Antibody Fv design against ThiS

The target is the thiamine biosynthesis protein ThiS from Aliidiomarina minuta, a small sulfur carrier. The site consists mostly of loops, together with a short stretch of helix.

Target sequence: MIAQLVLFIIRRFPVQIIFNQQRLEISTGLSISALLEQQNIPIQGVAVAVNNEVIPRSLWQEVGIQEQDQVAVFQAVAGG

Starting Fv: VH: QVQLQESGPGLVAPSQSLSITCTVSGFSLSYFPVNWVRQPPGKGLEWLGMIRSNGNAYYNSALKSRLSISKDNSKSQVFLKMNSLHTDDTARYYCARDIGAGMAYWGQGTTVTVSS VL: DIVLTQSPASLSASVGETVTITCRASGNIYDALAWYQQKQGKSPQLLVYYASTLADGVPSRFSGSGSGTQYSLKINSLQPDDFGSYYCQHHNTPPTFGGGTKLEIK

This is the structural model for those sequences.
């Protein structure tokens, strides 16, 4: 069946990262913004860290995710 | 605006070490990787290595034993060191900011000549 | 490590012509390919990334295409300002450059 053949021809994503402590394969050249969209993560009240560095929201379209990056997405809770 | 500028010694003797500084502005080294690329006269581009935002450095496998890349985020500087120079290391050396999909911002490059 | 083979190594063409430069990868690079233009005496400039996305400010007469191991840069209606060298680059880890293509305008 054609649908079954398509399932067996699975594209391999070339980039492996740690996303919220789990291995994830992604396309090359993803920005933080693109990664969040791909993972269907609502961006309201969310903070993102890459390799333990919190990345300002204004840079999410510019900062690219690279091989073996550790990406953490978490709720940004104001201390007040 | 994003800017990168290389500063190096110009002339270096064989067997000595090369040190080049890349000074950046308009972005933070805490958020972006920086690459080093060289170009011998009349020849193509050769990737030397990169330093990621977290400080981990990666190197061209053919040159790894001779290369060291480090940075000082507070000074907005990235450093390239290459040991055991020979005349084939004569080149223009560039630093460039990577955006994950290519090197969108380049310095003007600095020429290093390895000669006795 | 991925090896990129560019062809041709050099070519001459007239203003107004259309040319195509090719880049072949030694293995699948999943569209992780950039193209750079370098005019004599200047730093490289990014033209195309992710195989087919034009960088900001690049004229639409430039286009990138390809997939897998075969990629191309096409330049329509060559202008005198297009003279220089062109490099492909695999921009995943580790990055590697092709050998370059020198474009001479007749």
């Amino acid at each position: 069946m054609i649908a079954q053949l398509v399932l067996f021809i699975i594209r391999r994503f070339p980039v492996q990262i740690i996303f919220n402590q789990q291995r994830l394969e992604i396309s090359t050249g993803l920005s933080i913004s693109a990664l969040l969209e791909q993972q269907n993560i609502p961006i309201q009240g969310v903070a993102v860290a890459v390799n333990n560095e919190v990345i300002p929201r204004s840079l999410w379209q510019e900062v690219g995710i690279q091989e073996q990056d550790q990406v953490a997405v978490f709720q940004a809770v104001a201390g007040g | 605006q994003v800017q990168l500028q290389e500063s190096g010694p110009g002339l270096v003797a064989p067997s000595q070490s090369l040190s080049i500084t890349c000074t950046v502005s308009g972005f933070s080294l805490s958020y972006f990787p920086v690459n080093w690329v060289r170009q011998p006269p009349g020849k193509g581009l050769e990737w030397l290595g990169m330093i990621r935002s977290n400080g981990n450095a990666y190197y061209n496998s053919a040159l790894k034993s001779r290369l060291s890349i480090s940075k000082d985020n507070s000074k907005s500087q990235v450093f390239l060191k290459m040991n055991s120079l020979h005349t084939d290391d004569t080149a223009r050396y560039y630093c460039a900011r990577d955006i994950g999909a290519g090197m969108a911002y380049w310095g003007q490059g600095t020429t290093v000549t390895v000669s006795s | 490590d991925i090896v990129l083979t560019q062809s041709p190594a050099s070519l001459s063409a007239s203003v107004g012509e259309t040319v195509t430069i090719t880049c072949r990868a030694s293995g699948n690079i999943y569209d992780a390919l950039a193209w750079y233009q370098q005019k004599q005496g200047k730093s490289p400039q990014l033209l195309v990334y992710y195989a087919s996305t034009l960088a900001d400010g690049v004229p639409s007469r430039f286009s990138g295409s390809g997939s897998g191991t075969q990629y191309s840069l096409k330049i329509n209606s060559l202008q005198p300002d297009d003279f220089g060298s062109y490099y492909c680059q695999h921009h995943n880890t580790p990055p590697t450059f092709g050998g370059g293509t020198k474009l001479e305008i007749k």

All structures and outcomes here are computed, and no experiment backs them. Numbering runs sequentially along each chain, not by an antibody scheme. Binder residues are labelled heavy or light, and all others belong to the target.

At the start, heavy Tyr31 lies across Glu53, Ile55, Pro56 and Leu59, with heavy Phe32 beside it against Glu62 and Val63. Heavy Arg52 forms a salt bridge with Asp69, and heavy Arg97 forms one with Glu62. The light chain meets Pro14 and Thr28. Each step is built on the running best and compared with it.

Step 1. Heavy I99V is predicted to be favorable for binding the target. In CDR-H3, heavy Ile99 grazes Glu62 and Gly64, while valine, one carbon smaller, grazes only Glu62. Elsewhere, light Tyr30 gains contact with Arg11. The smaller branched side chain may let the loop settle more easily, though the contacts hardly explain the gain. This variant becomes the running best.

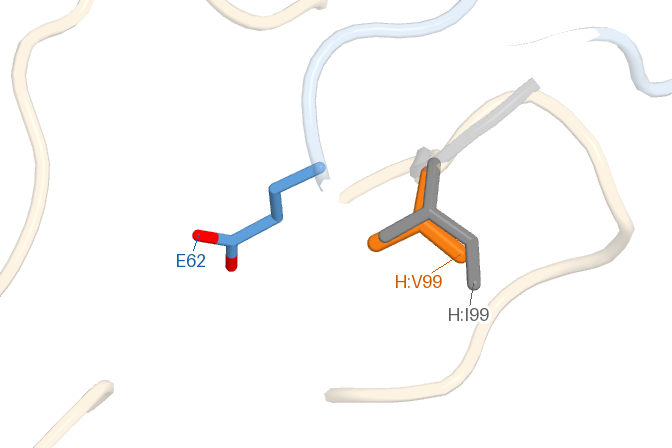
Heavy I99V beside target Glu62, with the old side chain in gray, the new one in orange and the target's residues in blue. Only one of the repeated predictions is pictured each time, with dashes for its possible hydrogen bonds; the text counts only contacts that most of the models share.

Step 2. With heavy P33R/A101E, predicted affinity for the target is far lower than that of the running best. In CDR-H1, heavy Arg33 rests against Gln66, which the proline only brushes. In CDR-H3, heavy Glu101 turns a faint touch on Gly29 into contact with Gly29 and Leu30 and hydrogen bonds to the backbone of Gly29 and Ser31. The added contacts do not explain the loss. Shielding new charges from water may cost more than they return, but neither swap can be singled out. Both are dropped.

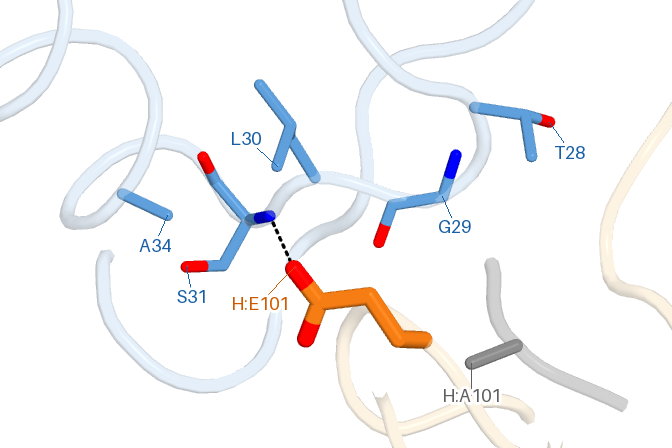
Heavy A101E beside target Gly29, Leu30 and Ser31.

Step 3. The light Y30S/H91S variant's engagement with the target likely fades in the model. Light Tyr30, in CDR-L1, covers Arg11 and Pro14, whereas serine only skims Phe13 and Ser27. In CDR-L3, light residue 91 stays marginal to Thr28 with either side chain. Light Ala32 loses Thr28, although light Tyr50 gains a hydrogen bond to the Leu30 backbone. Losing an aromatic face against a proline is a plausible cost, but the swaps are not separated. Neither is kept.

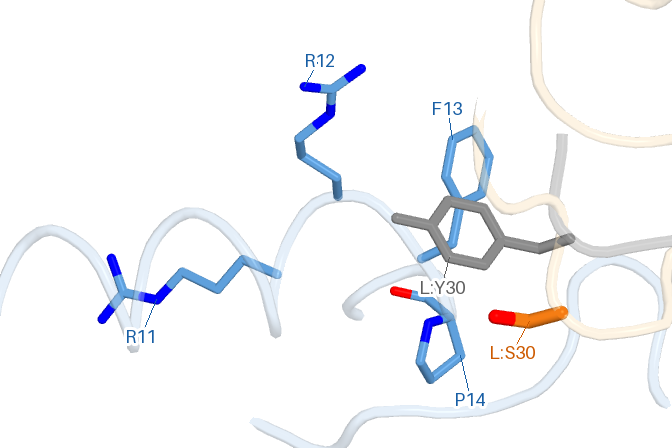
Light Y30S near target Arg11, Phe13 and Pro14.

Step 4. Provided heavy P33E/N54L is present, the binder's hold on the target is expected to loosen sharply. Heavy Glu33 meets Gln66 and hydrogen-bonds to it, and in CDR-H2 heavy Leu54 sits more firmly against Asn51 than the asparagine does. Heavy Gly100 also gains a backbone hydrogen bond with Glu62. These gains leave the outcome unexplained, though a leucine beside a polar amide may be a poor match. The running best stands.

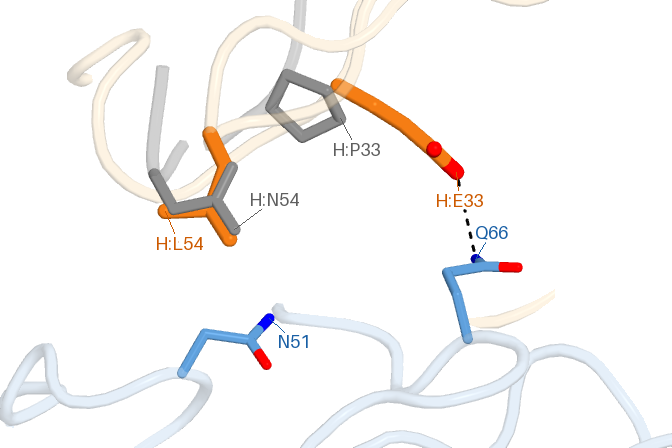
Heavy P33E/N54L with target Asn51 and Gln66.

Step 5. Built from the running best, the heavy V99K variant is predicted to be neither a stronger nor a weaker binder. Lysine makes fuller contact with Glu62 than valine does, but no salt bridge appears, and light Tyr30 loses Arg11. Placing a positive charge near an acid evidently does not guarantee a useful pair. Valine stays.

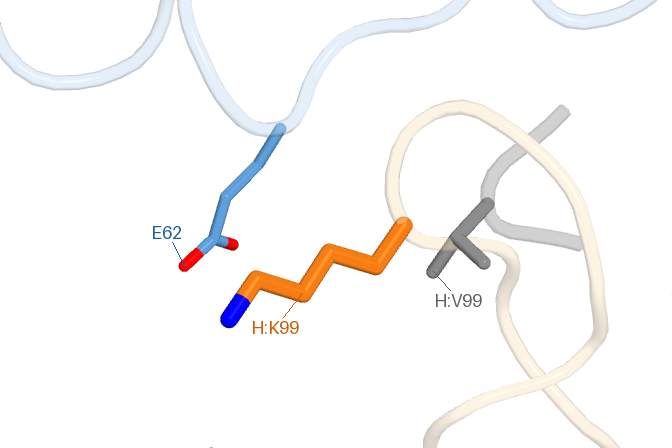
Heavy V99K next to target Glu62.

Step 6. Heavy Y31H/F32L is predicted to be strongly unfavorable. The original CDR-H1 rings together cover Glu53, Ile55, Pro56, Leu59, Glu62 and Val63, a largely nonpolar patch flanked by acids. With histidine and leucine in their place, the model cannot position the binder reliably, so there are no new contacts to read. The smaller side chains probably cover the patch too poorly, though this step cannot apportion the loss. Both swaps are discarded.

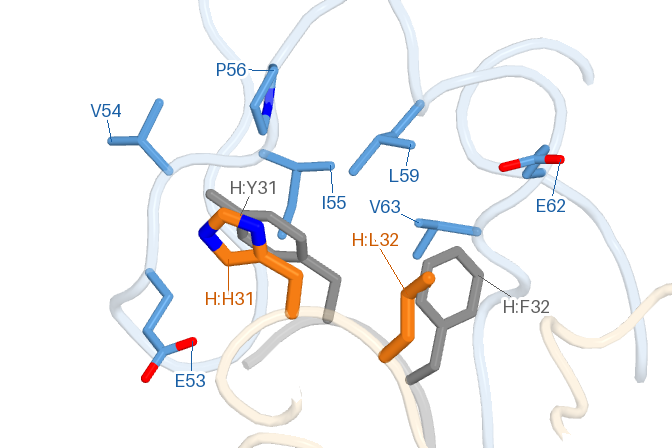
Heavy Y31H/F32L with target Glu53, Ile55, Pro56, Leu59, Glu62 and Val63.

Step 7. The heavy F32H/V99Y variant's computed affinity falls far below that of the running best. Heavy His32 keeps Glu62 but gives up Leu59 and Val63, the hydrophobic partners of the phenylalanine. Heavy Tyr99 leans on Glu62, which valine only grazes. New backbone hydrogen bonds from heavy Gly100 to Glu62 and from light Tyr30 to Thr28 do not compensate. The lost nonpolar contact is a likely cause, although the bulky tyrosine may contribute. Neither swap is carried forward.

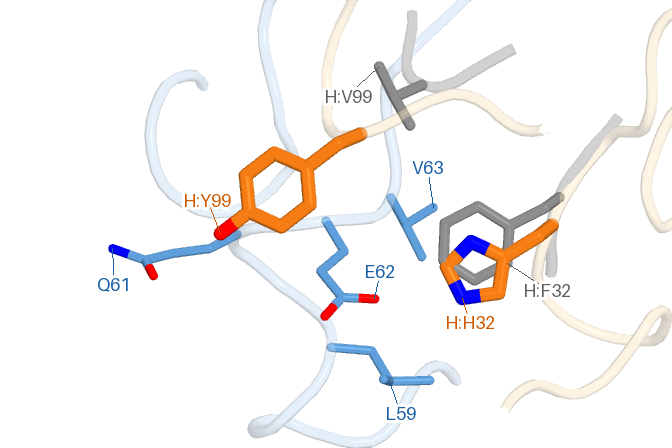
Heavy F32H/V99Y with target Leu59, Glu62 and Val63.

Step 8. With heavy P33D, predicted engagement with the target remains about steady. Aspartate hydrogen-bonds to Gln66, where proline makes only slight contact. Meanwhile heavy Arg52 loses its hydrogen bond to the Glu67 backbone, and light Tyr30 loses Arg11. One polar contact seems to be traded for another, and proline is retained.

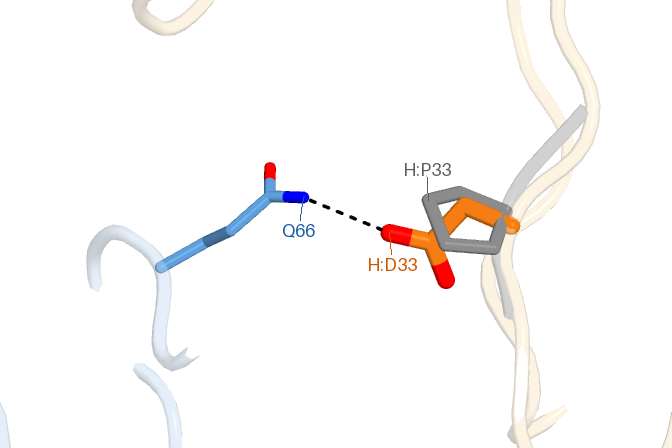
Heavy P33D beside target Gln66.

Step 9. Once heavy Y31F/P33L is introduced, the modelled hold on the target loosens. Heavy Phe31 covers the same patch as tyrosine, from Glu53 to Leu59, and heavy Leu33 settles against Gln66. The contacts offer no clear cause. The missing hydroxyl could matter, as could a greasy side chain beside the polar Gln66. The pair is set aside.

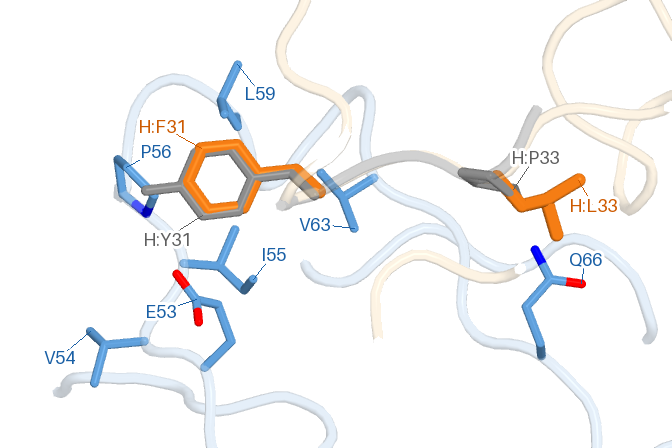
Heavy Y31F/P33L with target Glu53, Ile55, Pro56, Leu59 and Gln66.

Step 10. The heavy Y31H variant is predicted to be a much weaker binder than the running best. As in step 6, no dependable placement emerges, and this time heavy Phe32 is intact, so replacing the tyrosine is enough. Histidine's smaller, more polar ring is presumably a poor cover for Ile55, Pro56 and Leu59. Tyrosine stays.

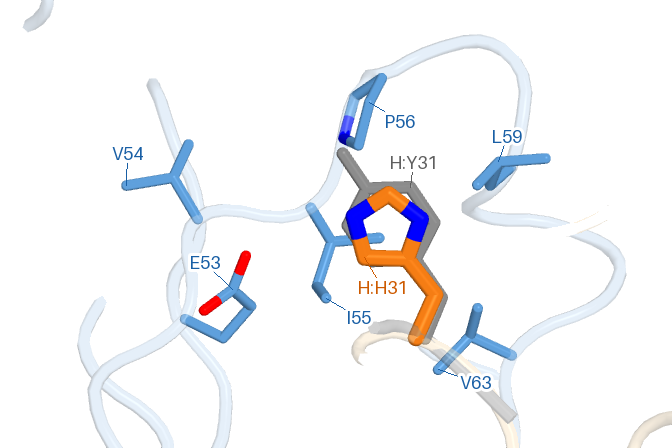
Heavy Y31H with target Glu53, Ile55, Pro56 and Leu59.

Step 11. Light Y50R/N92G comes out as favorable in the prediction. In CDR-L2, light Tyr50 only skims Ser27 and Thr28 in the running best, whereas arginine lies along Thr28 and Gly29. In CDR-L3, glycine gives up the faint contacts of light Asn92 with Pro14, Val15, Thr28 and Glu67. Light Tyr30 also loses Arg11. A long, flexible side chain may follow this target loop better than a ring, and glycine may relieve crowding, but the credit cannot be divided. Both swaps join the running best.

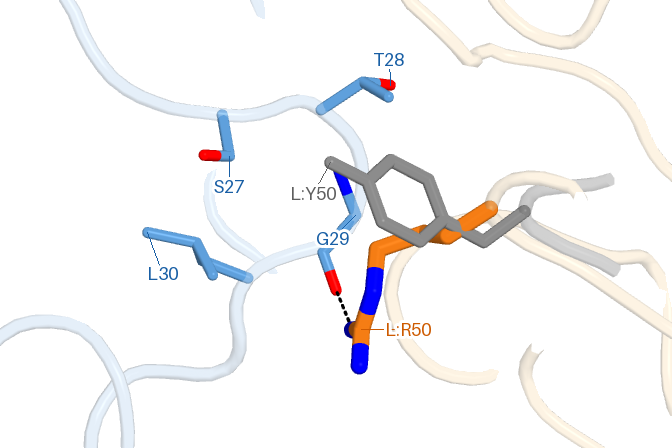
Light Y50R near target Ser27, Thr28 and Gly29.

Step 12. The heavy G100Q/G102A variant's affinity appears higher in the model than that of the running best. Heavy Gly100 only brushes Gly29, Glu62 and Gly64. Glutamine reaches Gly29 and Ser31, hydrogen-bonds to the Gln61 backbone, and forms a backbone-to-backbone bond with Glu62. A neutral amide suits such exposed backbone because it offers hydrogen bonds without burying a charge. Heavy residue 102 makes no lasting target contact before or after, though alanine could stiffen CDR-H3. Nearby, heavy Phe32, Arg52 and Val99 firm up against Leu59, Gln66 and Glu62 respectively, while heavy Asp98 loses a hydrogen bond to Gln66. The swaps are tested only together, and both are carried forward.

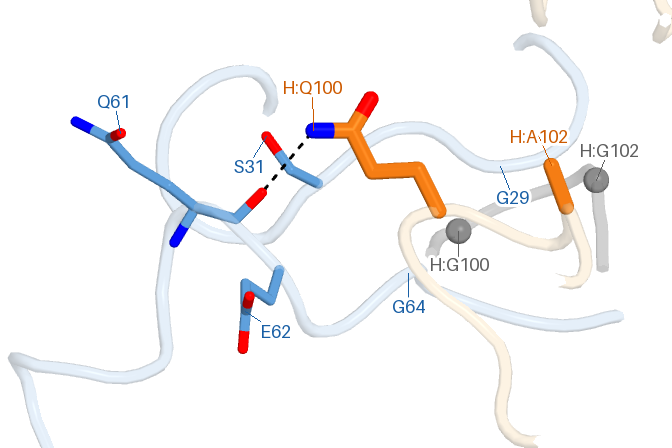
Heavy G100Q/G102A with target Gly29, Ser31, Gln61 and Glu62.

Step 13. With heavy R97L/A101N, modelled engagement with the target fades severely. Leucine removes the salt bridge from heavy Arg97 to Glu62 and finds no stable contact of its own. Heavy Asn101 meets Gly29 and hydrogen-bonds to the Ile65 backbone, going beyond alanine's slight contacts. Depriving Glu62 of its charged partner is the likeliest cost, but this is also another setback involving a larger residue at heavy 101. Both swaps are dropped.

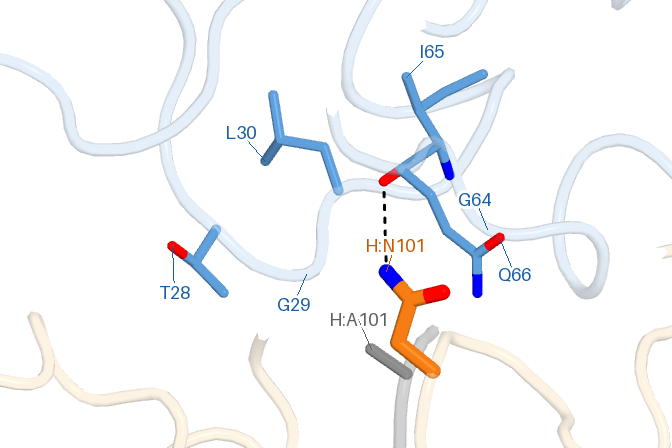
Heavy A101N beside target Gly29 and Ile65.

Step 14. With light G92D/P95R in place, the binder's grip is expected to stay about the same. Light Asp92 contacts and hydrogen-bonds to Thr28, which glycine hardly reaches. Also in CDR-L3, light Arg95 just grazes Gln66, where proline has no regular contact. These polar contacts may only replace ones with water. The running best is unchanged.

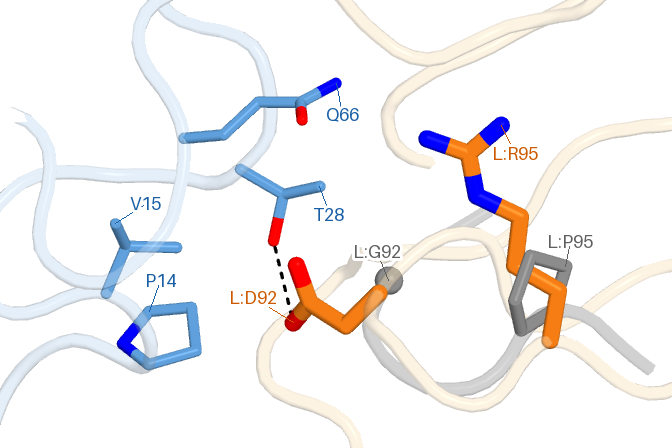
Light G92D/P95R with target Thr28 and Gln66.

Step 15. The heavy R52Q/V99I variant is the weaker binder by prediction. Heavy Arg52 hydrogen-bonds to Gln66 and the Glu67 backbone and forms a salt bridge with Asp69. The shorter, neutral glutamine loses these bonds and merely rests against Gln66. Heavy Ile99 touches Glu62 as valine does. The lost network is a likely cause, but isoleucine also undoes the favorable swap of step 1. Neither is kept.

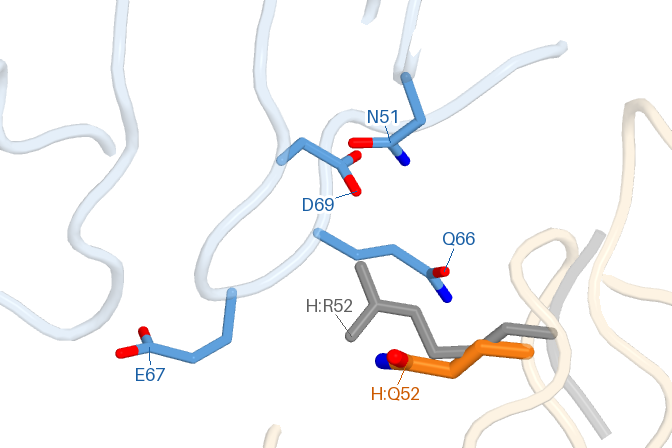
Heavy R52Q with target Gln66, Glu67 and Asp69.

Step 16. Heavy P33D/light P95R has essentially no predicted effect on binding. Both new side chains hydrogen-bond to Gln66, which neither proline does, and heavy Ala101 gains contact with it. However, heavy Arg52 loses its hydrogen bonds to Gln66 and the Glu67 backbone. As in step 8, new bonds here seem to displace existing ones. Both prolines stay.

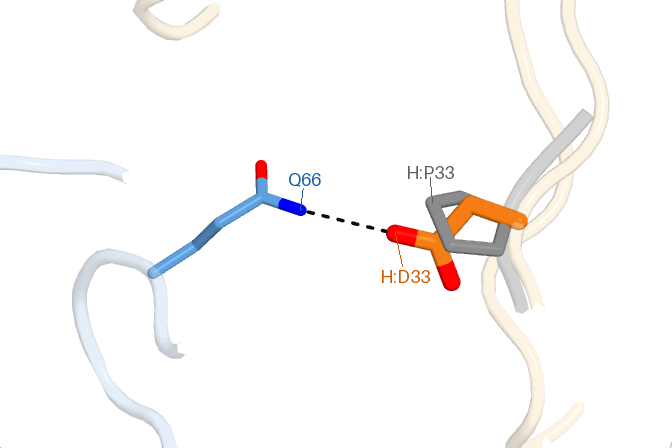
Heavy P33D next to target Gln66.

Step 17. For heavy F32W/P33T, computed affinity is lower than that of the running best. Tryptophan keeps phenylalanine's contacts with Leu59, Glu62 and Val63, and threonine adds a hydrogen bond to Gln66. Light Arg50 gains a bond to the Thr28 backbone, but light Asp56 now sits close to Glu62, a like charge. The larger ring may shift the binder into that repulsion, although neither swap is isolated. Both are discarded.

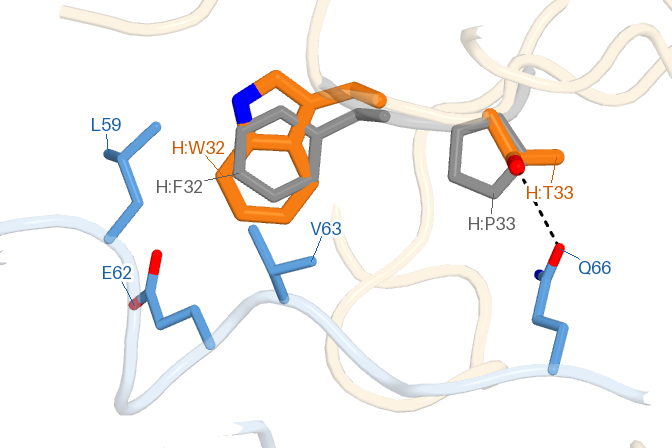
Heavy F32W/P33T with target Leu59, Glu62, Val63 and Gln66.

Step 18. The heavy Y31G/light Y30F variant's predicted engagement with the target drops steeply. Glycine removes the ring that covers Glu53, Ile55, Pro56 and Leu59, while the light swap removes only a hydroxyl from the ring against Pro14. The model finds no trustworthy arrangement of the complex. Given step 10, the heavy swap is the more probable cause. Neither is kept.

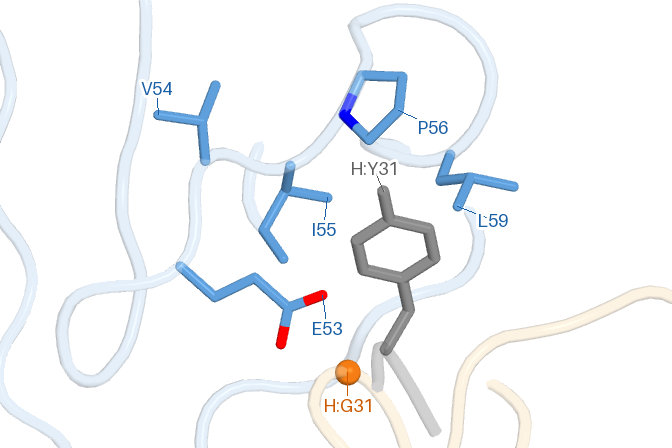
Heavy Y31G with target Glu53, Ile55, Pro56 and Leu59.

The overall best is the design from step 12, carrying heavy I99V/G100Q/G102A and light Y50R/N92G. It is predicted to bind far better than the start, and its interface is modelled with confidence.

Final Fv: VH: QVQLQESGPGLVAPSQSLSITCTVSGFSLSYFPVNWVRQPPGKGLEWLGMIRSNGNAYYNSALKSRLSISKDNSKSQVFLKMNSLHTDDTARYYCARDVQAAMAYWGQGTTVTVSS VL: DIVLTQSPASLSASVGETVTITCRASGNIYDALAWYQQKQGKSPQLLVYRASTLADGVPSRFSGSGSGTQYSLKINSLQPDDFGSYYCQHHGTPPTFGGGTKLEIK

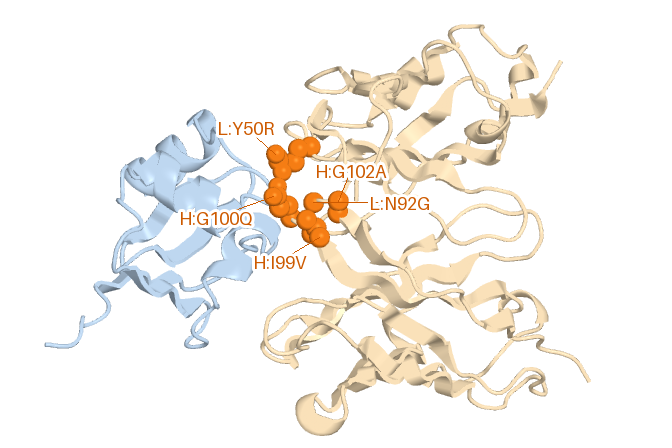
The whole final complex, with the target in pale blue, the binder in pale orange and the side chains that differ from the start as orange spheres.

The predictions favor an aromatic pair over the target's nonpolar patch: tyrosine at heavy 31 against Ile55, Pro56 and Leu59, and phenylalanine at heavy 32 against Leu59 and Val63. They favor arginines at heavy 52 and 97 to pair with Asp69 and Glu62. In CDR-H3, they favor a compact valine at heavy 99 and a glutamine at heavy 100 that bonds to the backbone of Gln61 and Glu62, the latter tested only with alanine at heavy 102. On the light chain, they favor keeping Tyr30 against Pro14 and combining Arg50 with Gly92 near Thr28.

The clearest thing to avoid is histidine at heavy 31. On evidence from combined swaps, the predictions also disfavor glycine there, replacing heavy Phe32 or either heavy-chain arginine above, enlarging heavy Ala101, and bringing an acid near Glu62. Extra hydrogen bonds to Gln66 from heavy 33 or light 95 bring no predicted gain in any variant tried.